# Side-chain replacements in a minibinder for a Flavobacteriaceae four helix bundle protein

A tyrosine sits amid the largely nonpolar helical surface that forms the binding site on our target, a four helix bundle protein from Flavobacteriaceae.

Target sequence: MYTFSFEKLEVWQNSRMFILDIYKLTSKFPSNELFGITSQIKRSSSSIATNIAEGTSRNTNKDKAHFLTISYSSAMETLNNLIISKDLKHLSENE

Starting minibinder, 87 residues: MSEEEILEKLEEIIEELEELFEEFVEDDDEEAEEIVATSLEKAEDPEQLKEILKKAIAKLRNKPGSIVVIVRLLVKKFKEFVEERKQ

Predicted starting complex, target first:
Amino acid sequence: MYTFSFEKLEVWQNSRMFILDIYKLTSKFPSNELFGITSQIKRSSSSIATNIAEGTSRNTNKDKAHFLTISYSSAMETLNNLIISKDLKHLSENE
Amino acid sequence: MSEEEILEKLEEIIEELEELFEEFVEDDDEEAEEIVATSLEKAEDPEQLKEILKKAIAKLRNKPGSIVVIVRLLVKKFKEFVEERKQ
């Protein structure tokens, strides 16, 4: 039996589950006003897991750090897009 | 699931990435870290945080220890923005 080494990492497992949480969250987004941001959030959240897997498959610490840095950047992009989506939802509700 | 719960899960992932980096990190640049930290303190909105991060990654790509420090500072600053908006 074999398993890719990145699948044993808790951070990869959590980032995979996070993608599912993002899909659940964005399914609640109303209308076309959030369409572009929905796509961006899904892409950036998927990139977290993808780059963890890429980094763990590399041989040198420099390459590992490079891809893990991209995962950090993707996490920050996701964070920023979540703030934007909250701002857009808040405005569309007209409290 | 609420947006706040999603943000908390993302923070946990970021912390786990920091732990993973500590296994591979050997280089940092304390002067560059201080310059980025100063920029983060001046940031007025989350879009500025994104730009600061992009510049820091480009400048410090060979200094992963510094990137970990910078991401931790960014998360702290971002949480301050979120807390201010709750008020």
């Amino acid at each position: 039996m074999y398993t890719f080494s990145f699948e044993k990492l808790e951070v990869w497992q959590n980032s995979r589950m996070f993608i599912l949480d993002i899909y659940k969250l964005t399914s609640k987004f109303p209308s076309n006003e959030l369409f572009g941001i929905t796509s961006q959030i899904k892409r950036s959240s998927s990139s977290i897991a993808t780059n963890i897997a890429e980094g763990t498959s590399r041989n040198t610490n420099k390459d590992k750090a490079h891809f893990l840095t991209i995962s950090y950047s993707s996490a920050m992009e996701t964070l920023n897009n979540l703030i934007i989506s909250k701002d857009l939802k808040h405005l569309s509700e007209n409290e | 699931m609420s947006e706040e719960e999603i943000l908390e899960k993302l923070e946990e992932i970021i912390e786990e990435l920091e732990e993973l980096f500590e296994e591979f990190v050997e280089d940092d640049d304390e002067e560059a870290e201080e310059i980025v930290a100063t920029s983060l303190e001046k940031a007025e909105d989350p879009e500025q945080l994104k730009e600061i991060l992009k510049k820091a990654i480009a400048k410090l790509r060979n200094k992963p220890g510094s990137i970990v420090v910078i991401v931790r500072l960014l998360v702290k600053k971002f949480k301050e923005f979120v807390e201010e908006r709750k008020q």

The structures are predictions, and every change in binding is computed from them rather than measured.

At the start, binder helix 1 lies across the target from Phe18 to that tyrosine, Tyr72, with helices 3 and 4 contributing alongside. Each trial modifies the baseline, meaning the best design so far, and is compared with it.

Trial 1. Leu17→Pro, in helix 1, ranks worse and is dropped. The leucine nestles among target Val11, Ile52, Ser71 and Tyr72, whereas the proline variant cannot be placed reliably. Proline lacks the amide hydrogen a helix needs, so distortion of the backbone may compound the loss of packing.

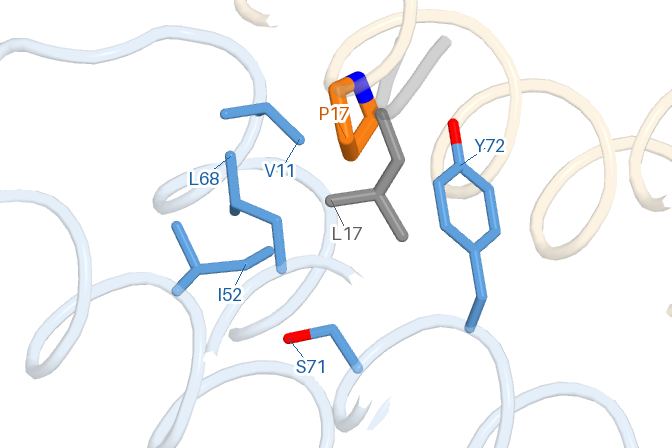
Leu17→Pro, with the old side chain gray, the new one orange, and target Val11, Ile52, Leu68, Ser71 and Tyr72 blue. Only one of the repeated predictions is pictured each time, with dashes for its possible hydrogen bonds; the text goes by what most predictions agree on, which may be fewer bonds.

Trial 2. Ile14→Val is computed to be favorable and enters the baseline. This helix 1 isoleucine touches target Tyr72 and Ala75, while valine, one carbon smaller, keeps only Tyr72. Elsewhere, binder Arg85 loses its salt bridge to target Asp87 and sits near target Lys86. These contacts do not explain the gain.

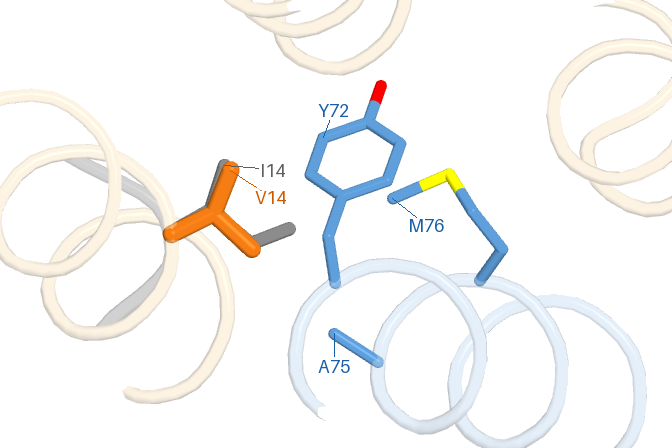
Ile14→Val beside target Tyr72, Ala75 and Met76.

Trial 3. With Phe24→Thr/Ile57→His/Leu74→Tyr, the modelled interaction gets weaker, and the baseline stands. In helix 1, threonine keeps target Lys64 but loses Leu68 and a backbone hydrogen bond to Asn61. In helix 3, histidine only grazes target Thr69, where isoleucine rests firmly, and in helix 4, position 74 trades target Tyr72 for Met76. Poorer nonpolar packing is a plausible cause, though no single replacement can be blamed.

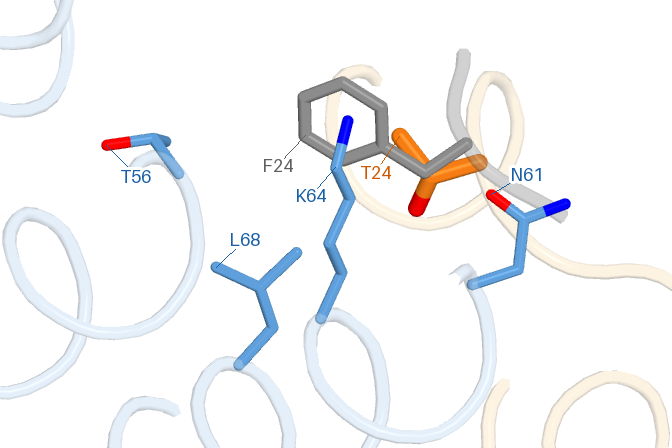
Phe24→Thr with target Thr56, Asn61, Lys64 and Leu68.

Trial 4. Glu3→Arg/Glu47→Gly/Phe78→Asn is computed to be unfavorable and is discarded. In the baseline, Glu3 forms a salt bridge with target Lys86, Glu47 brushes target Asn80, and Phe78 covers target Met76 and Leu79. The variant has no trustworthy pose to compare. Charge reversal, a flexible glycine in helix 3 and the loss of a hydrophobic ring could each contribute.

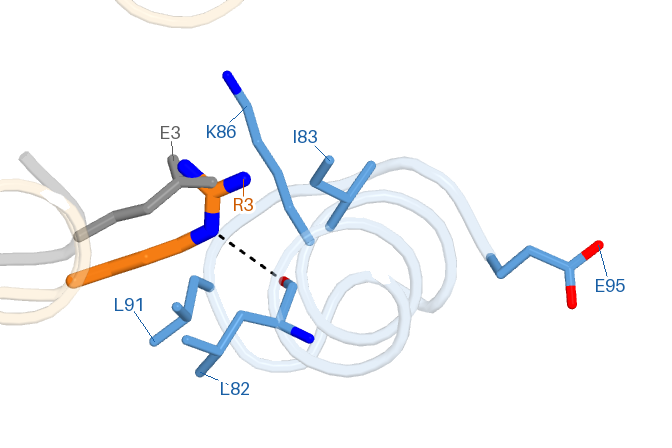
Glu3→Arg with target residues including Leu82, Lys86 and Glu95.

Trial 5. Glu3→Val/Phe21→Ile/Arg85→Lys ranks worse, so none is kept. Valine meets target Leu25 in place of the Lys86 salt bridge. Isoleucine, in helix 1, retains target Leu68 and gains Tyr72 but gives up Ala65 and Thr69. Lysine, in helix 4, pairs with target Asp87 and leaves Ile83. The new contacts apparently fail to repay the lost ones, although the three effects cannot be separated.

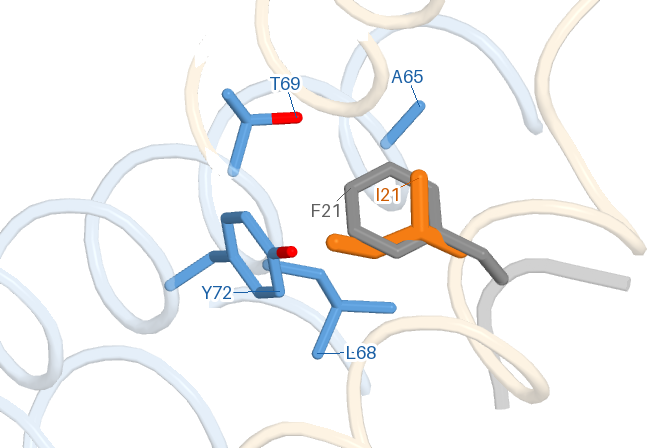
Phe21→Ile among target Ala65, Leu68, Thr69 and Tyr72.

Trial 6. The modelled interaction weakens with Phe81→Tyr in helix 4, and phenylalanine stays. Tyrosine turns a glancing contact with target Leu79 into a fuller one, and binder Val25 picks up target Ala65, so the contacts do not account for the result. One possibility is the cost of bringing a hydroxyl into nonpolar surroundings.

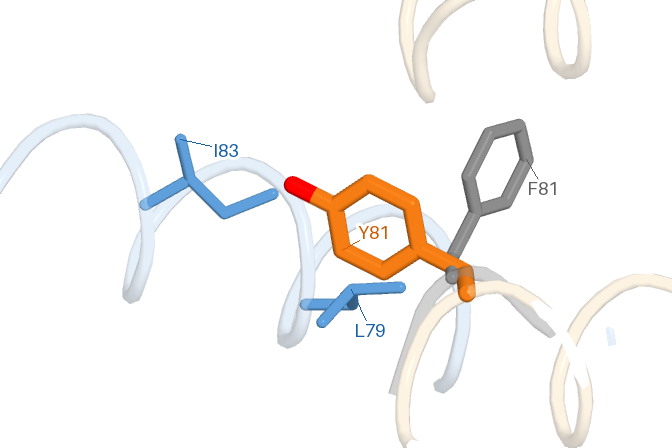
Phe81→Tyr near target Leu79 and Ile83.

Trial 7. Phe78→Tyr, one turn earlier in the same helix, is computed to be unfavorable and is set aside. The phenylalanine lies against target Met76 and Leu79, but the variant's placement is uncertain. Neither of those side chains is a good partner for a hydroxyl, which suggests that this patch prefers a wholly nonpolar ring.

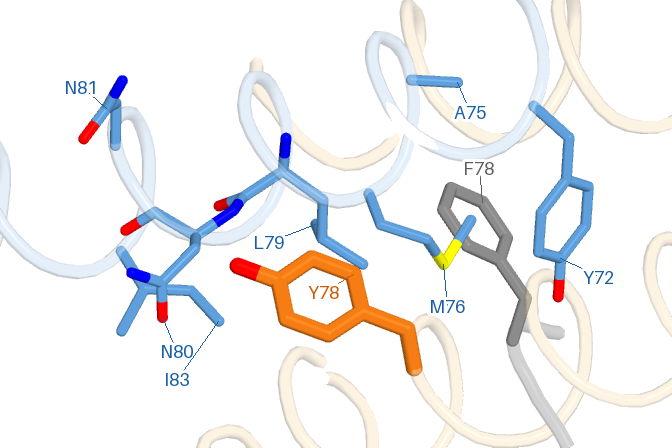
Phe78→Tyr, with the variant laid onto the earlier design's pose, near target Met76, Leu79 and Asn80.

Trial 8. Arg85→Tyr strengthens the modelled interaction and is carried forward. Arginine, near the end of helix 4, touches target Ile83 but holds its positive charge close to Lys86. Tyrosine lies against both target residues. The gain probably comes from removing the repulsion while offering a ring to the lysine's aliphatic stem.

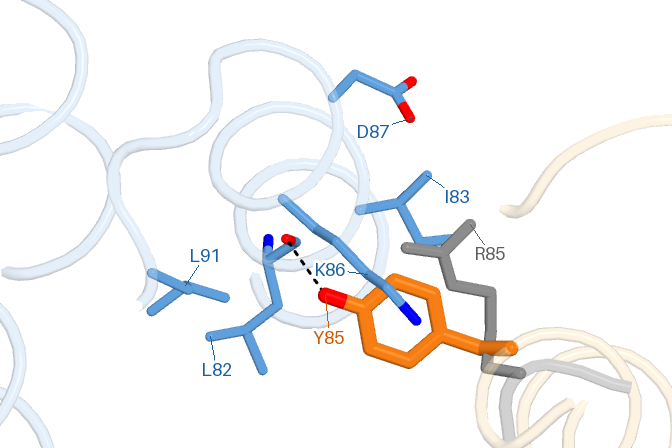
Arg85→Tyr with target residues including Ile83, Lys86 and Asp87.

Trial 9. Pro46→Leu ranks worse than the new baseline and is not retained. Proline, early in helix 3, fits against target Met76, Leu79, Asn80 and Ile83, of which leucine reaches only Met76. Binder Lys50 also loses target Ser73 and its salt bridge to Glu77, and binder Leu53 leaves target Thr69. The compact ring seems to help seat the whole helix.

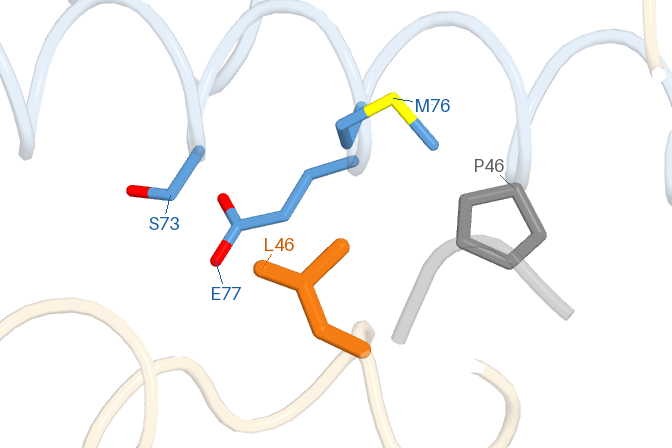
Pro46→Leu, with the old binder laid onto the new pose, beside target Ser73, Met76 and Glu77.

Trial 10. Leu60→Tyr leaves the ranking essentially unchanged, so the baseline keeps leucine. Neither side chain makes lasting contact with the target from this loop, which probably explains the indifference. Contacts gained elsewhere, such as binder Ile6 against target Asp21, bring no clear benefit.

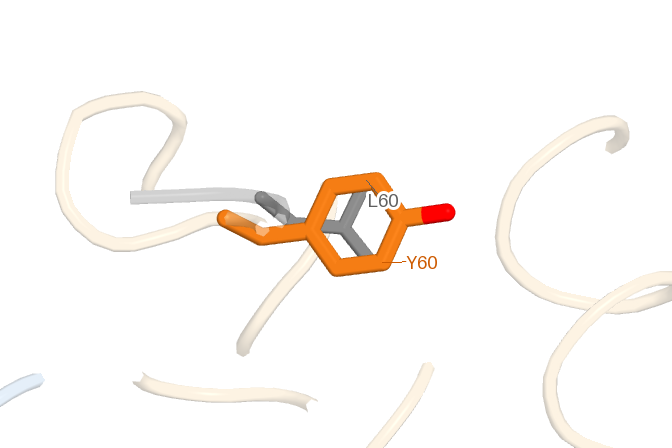
Leu60→Tyr, with no target residue close enough to be drawn.

Trial 11. Pro46→Leu/Phe78→Tyr/Tyr85→Phe is computed to be strongly unfavorable and is rejected. Leucine merely skims target Ile83 and Asp87, position 78 moves from target Met76 and Leu79 to Leu79 and Ile83, and position 85 disengages. Binder Val14 also loses target Tyr72, suggesting a wider shift. The first two replacements are each unfavorable alone, so this does not establish that the Tyr85 hydroxyl matters.

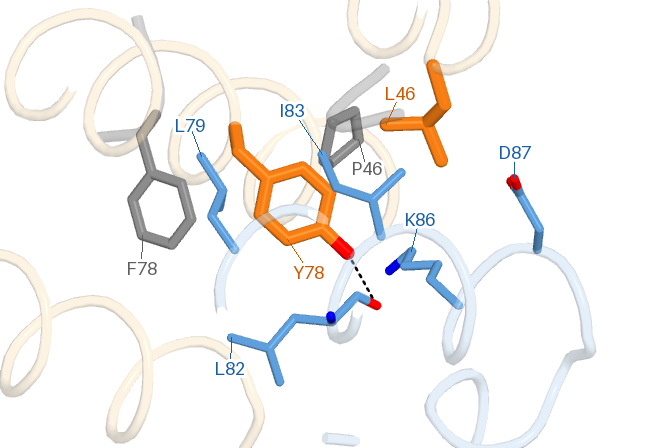
Phe78→Tyr and Pro46→Leu, with the old binder laid onto the new pose, near target Leu79, Ile83 and Asp87.

Trial 12. With Leu7→Glu in helix 1, the modelled interaction gets much weaker, and leucine remains. It makes only light contact with target Leu79 and Leu82, yet the glutamate variant finds no dependable pose. A carboxylate beside those leucines would probably lose hydration without gaining a partner, so even a marginal contact can be a poor place for charge.

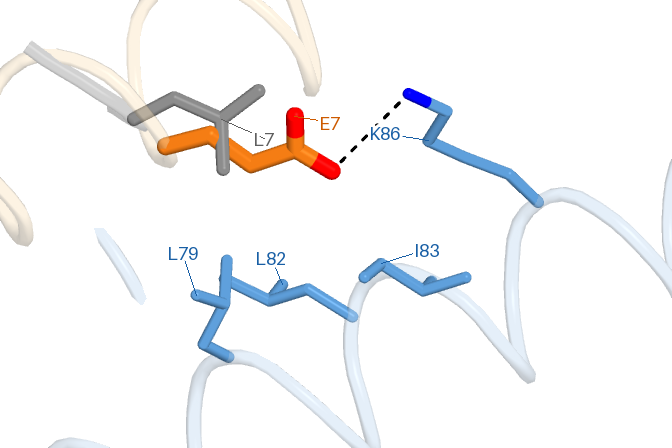
Leu7→Glu with target Leu79, Leu82, Ile83 and Lys86.

Trial 13. Phe81→Trp ranks far worse and is dropped. Both rings only graze target Leu79. Among the shifts elsewhere, binder Leu53 loses target Thr69 and binder Leu20 gains target Leu9, which hardly explains so large a penalty. Since tyrosine also ranks worse here, the position may not accommodate a larger, more polar ring.

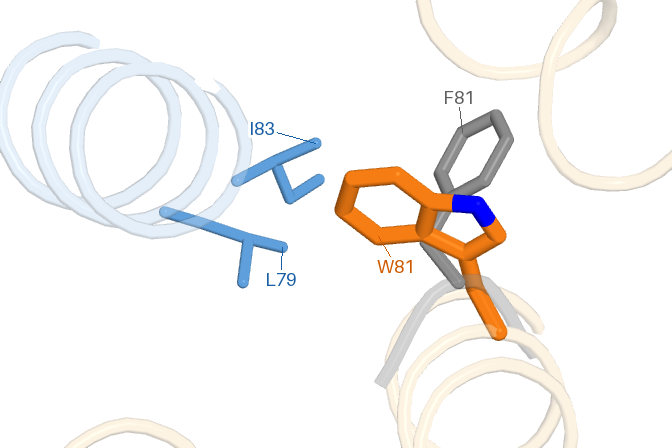
Phe81→Trp beside target Leu79 and Ile83.

Trial 14. Phe21→Met/Gln48→Glu/Leu53→Phe ranks far better, and all three join the baseline. Methionine keeps target Ala65 and Leu68 while releasing Thr69. In helix 3, position 48 has no stable target contact before or after, while the new Phe53 holds target Thr69, as leucine does, and adds Tyr72. Binder Lys50 exchanges its salt bridge to target Glu77 for contact with Met76. Aromatic packing against target Tyr72, perhaps eased by the flexible methionine, is an attractive explanation, but no replacement is isolated here.

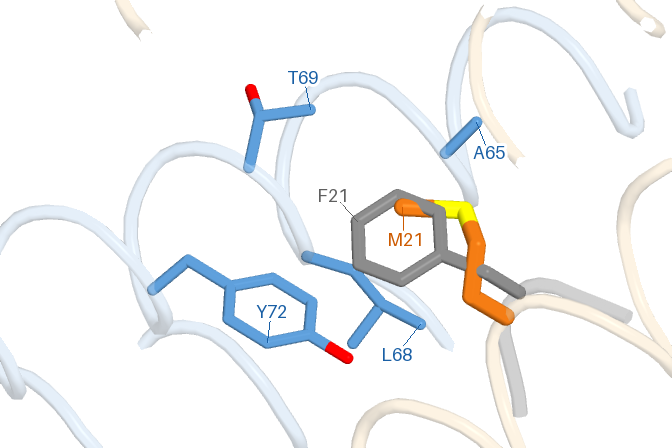
Phe21→Met among target Ala65, Leu68, Thr69 and Tyr72.

Trial 15. Glu3→Leu/Glu18→Gln/Ile67→Leu makes the modelled interaction much weaker and is not adopted. Position 3 gives up a salt bridge, now with target Lys89, for packing against Leu82 and Lys86. Glutamine preserves the backbone hydrogen bond to target Tyr72, and position 67, in helix 4, goes from brushing target Ala65 to resting on Thr69. Binder Leu7 and Tyr85 lose target Leu82 and Lys86, respectively, but these changes do not clearly explain the size of the drop.

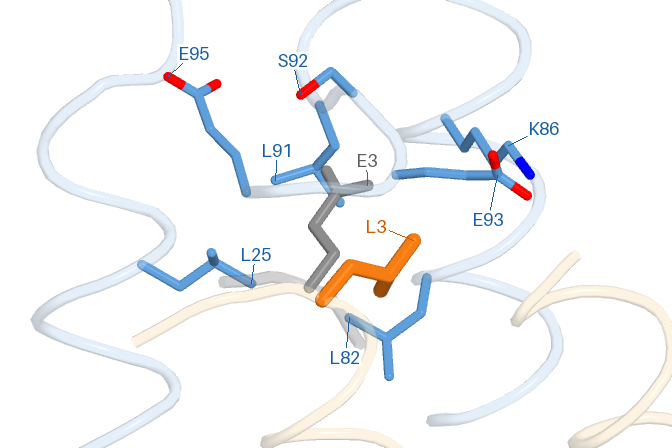
Glu3→Leu with target residues including Leu82, Lys86 and Glu95.

Trial 16. Glu3→Leu alone is computed to be about neutral, so glutamate stays. Packing against target Leu82, Lys86 and Leu91 appears to offset the lost Lys89 salt bridge, while binder Leu7 again leaves target Leu82. The previous trial's penalty therefore probably involves Glu18→Gln, Ile67→Leu or an effect of the combination.

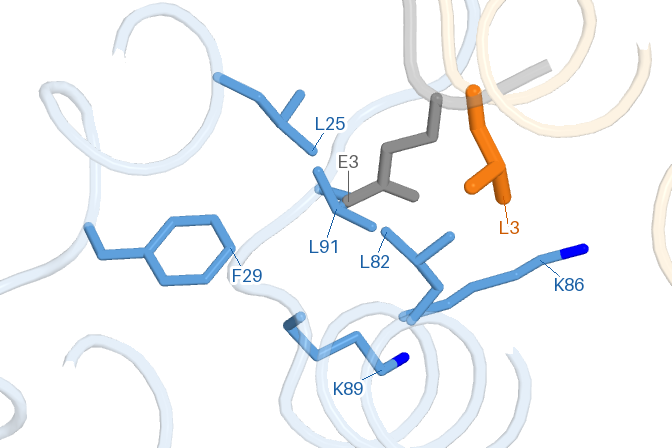
Glu3→Leu with target residues including Leu82, Lys86, Lys89 and Leu91.

The best design overall comes from trial 14. It carries Ile14→Val/Phe21→Met/Gln48→Glu/Leu53→Phe/Arg85→Tyr, ranks far better than the start, and has a confidently predicted interface.

Final sequence: MSEEEILEKLEEIVEELEELMEEFVEDDDEEAEEIVATSLEKAEDPEELKEIFKKAIAKLRNKPGSIVVIVRLLVKKFKEFVEEYKQ

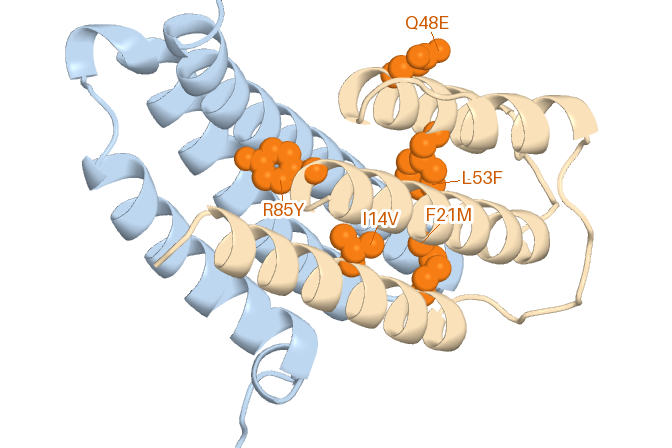
The whole final complex, with the target pale blue, the binder pale orange, and side chains that differ from the start as orange spheres.

Against this target, the predictions favor an unbroken helix 1 with a nonpolar face: binder Ile6, Leu10 and Ile13 around target Phe18, binder Val14 and Leu17 against target Tyr72, and binder Leu20, Met21 and Phe24 along target Leu68. In helix 3 they favor compact Pro46, and also Phe53 against target Tyr72, although the latter is supported only together with Met21 and Glu48. In helix 4 they prefer phenylalanine at 78 and 81, near target Leu79, and tyrosine over arginine at 85, beside target Lys86. Binder position 3 accepts either glutamate or leucine, and loop position 60 either leucine or tyrosine. The binder choices to avoid, on these predictions, are proline at 17, a negative charge at 7, leucine at 46, and larger or more polar rings at 78 and 81.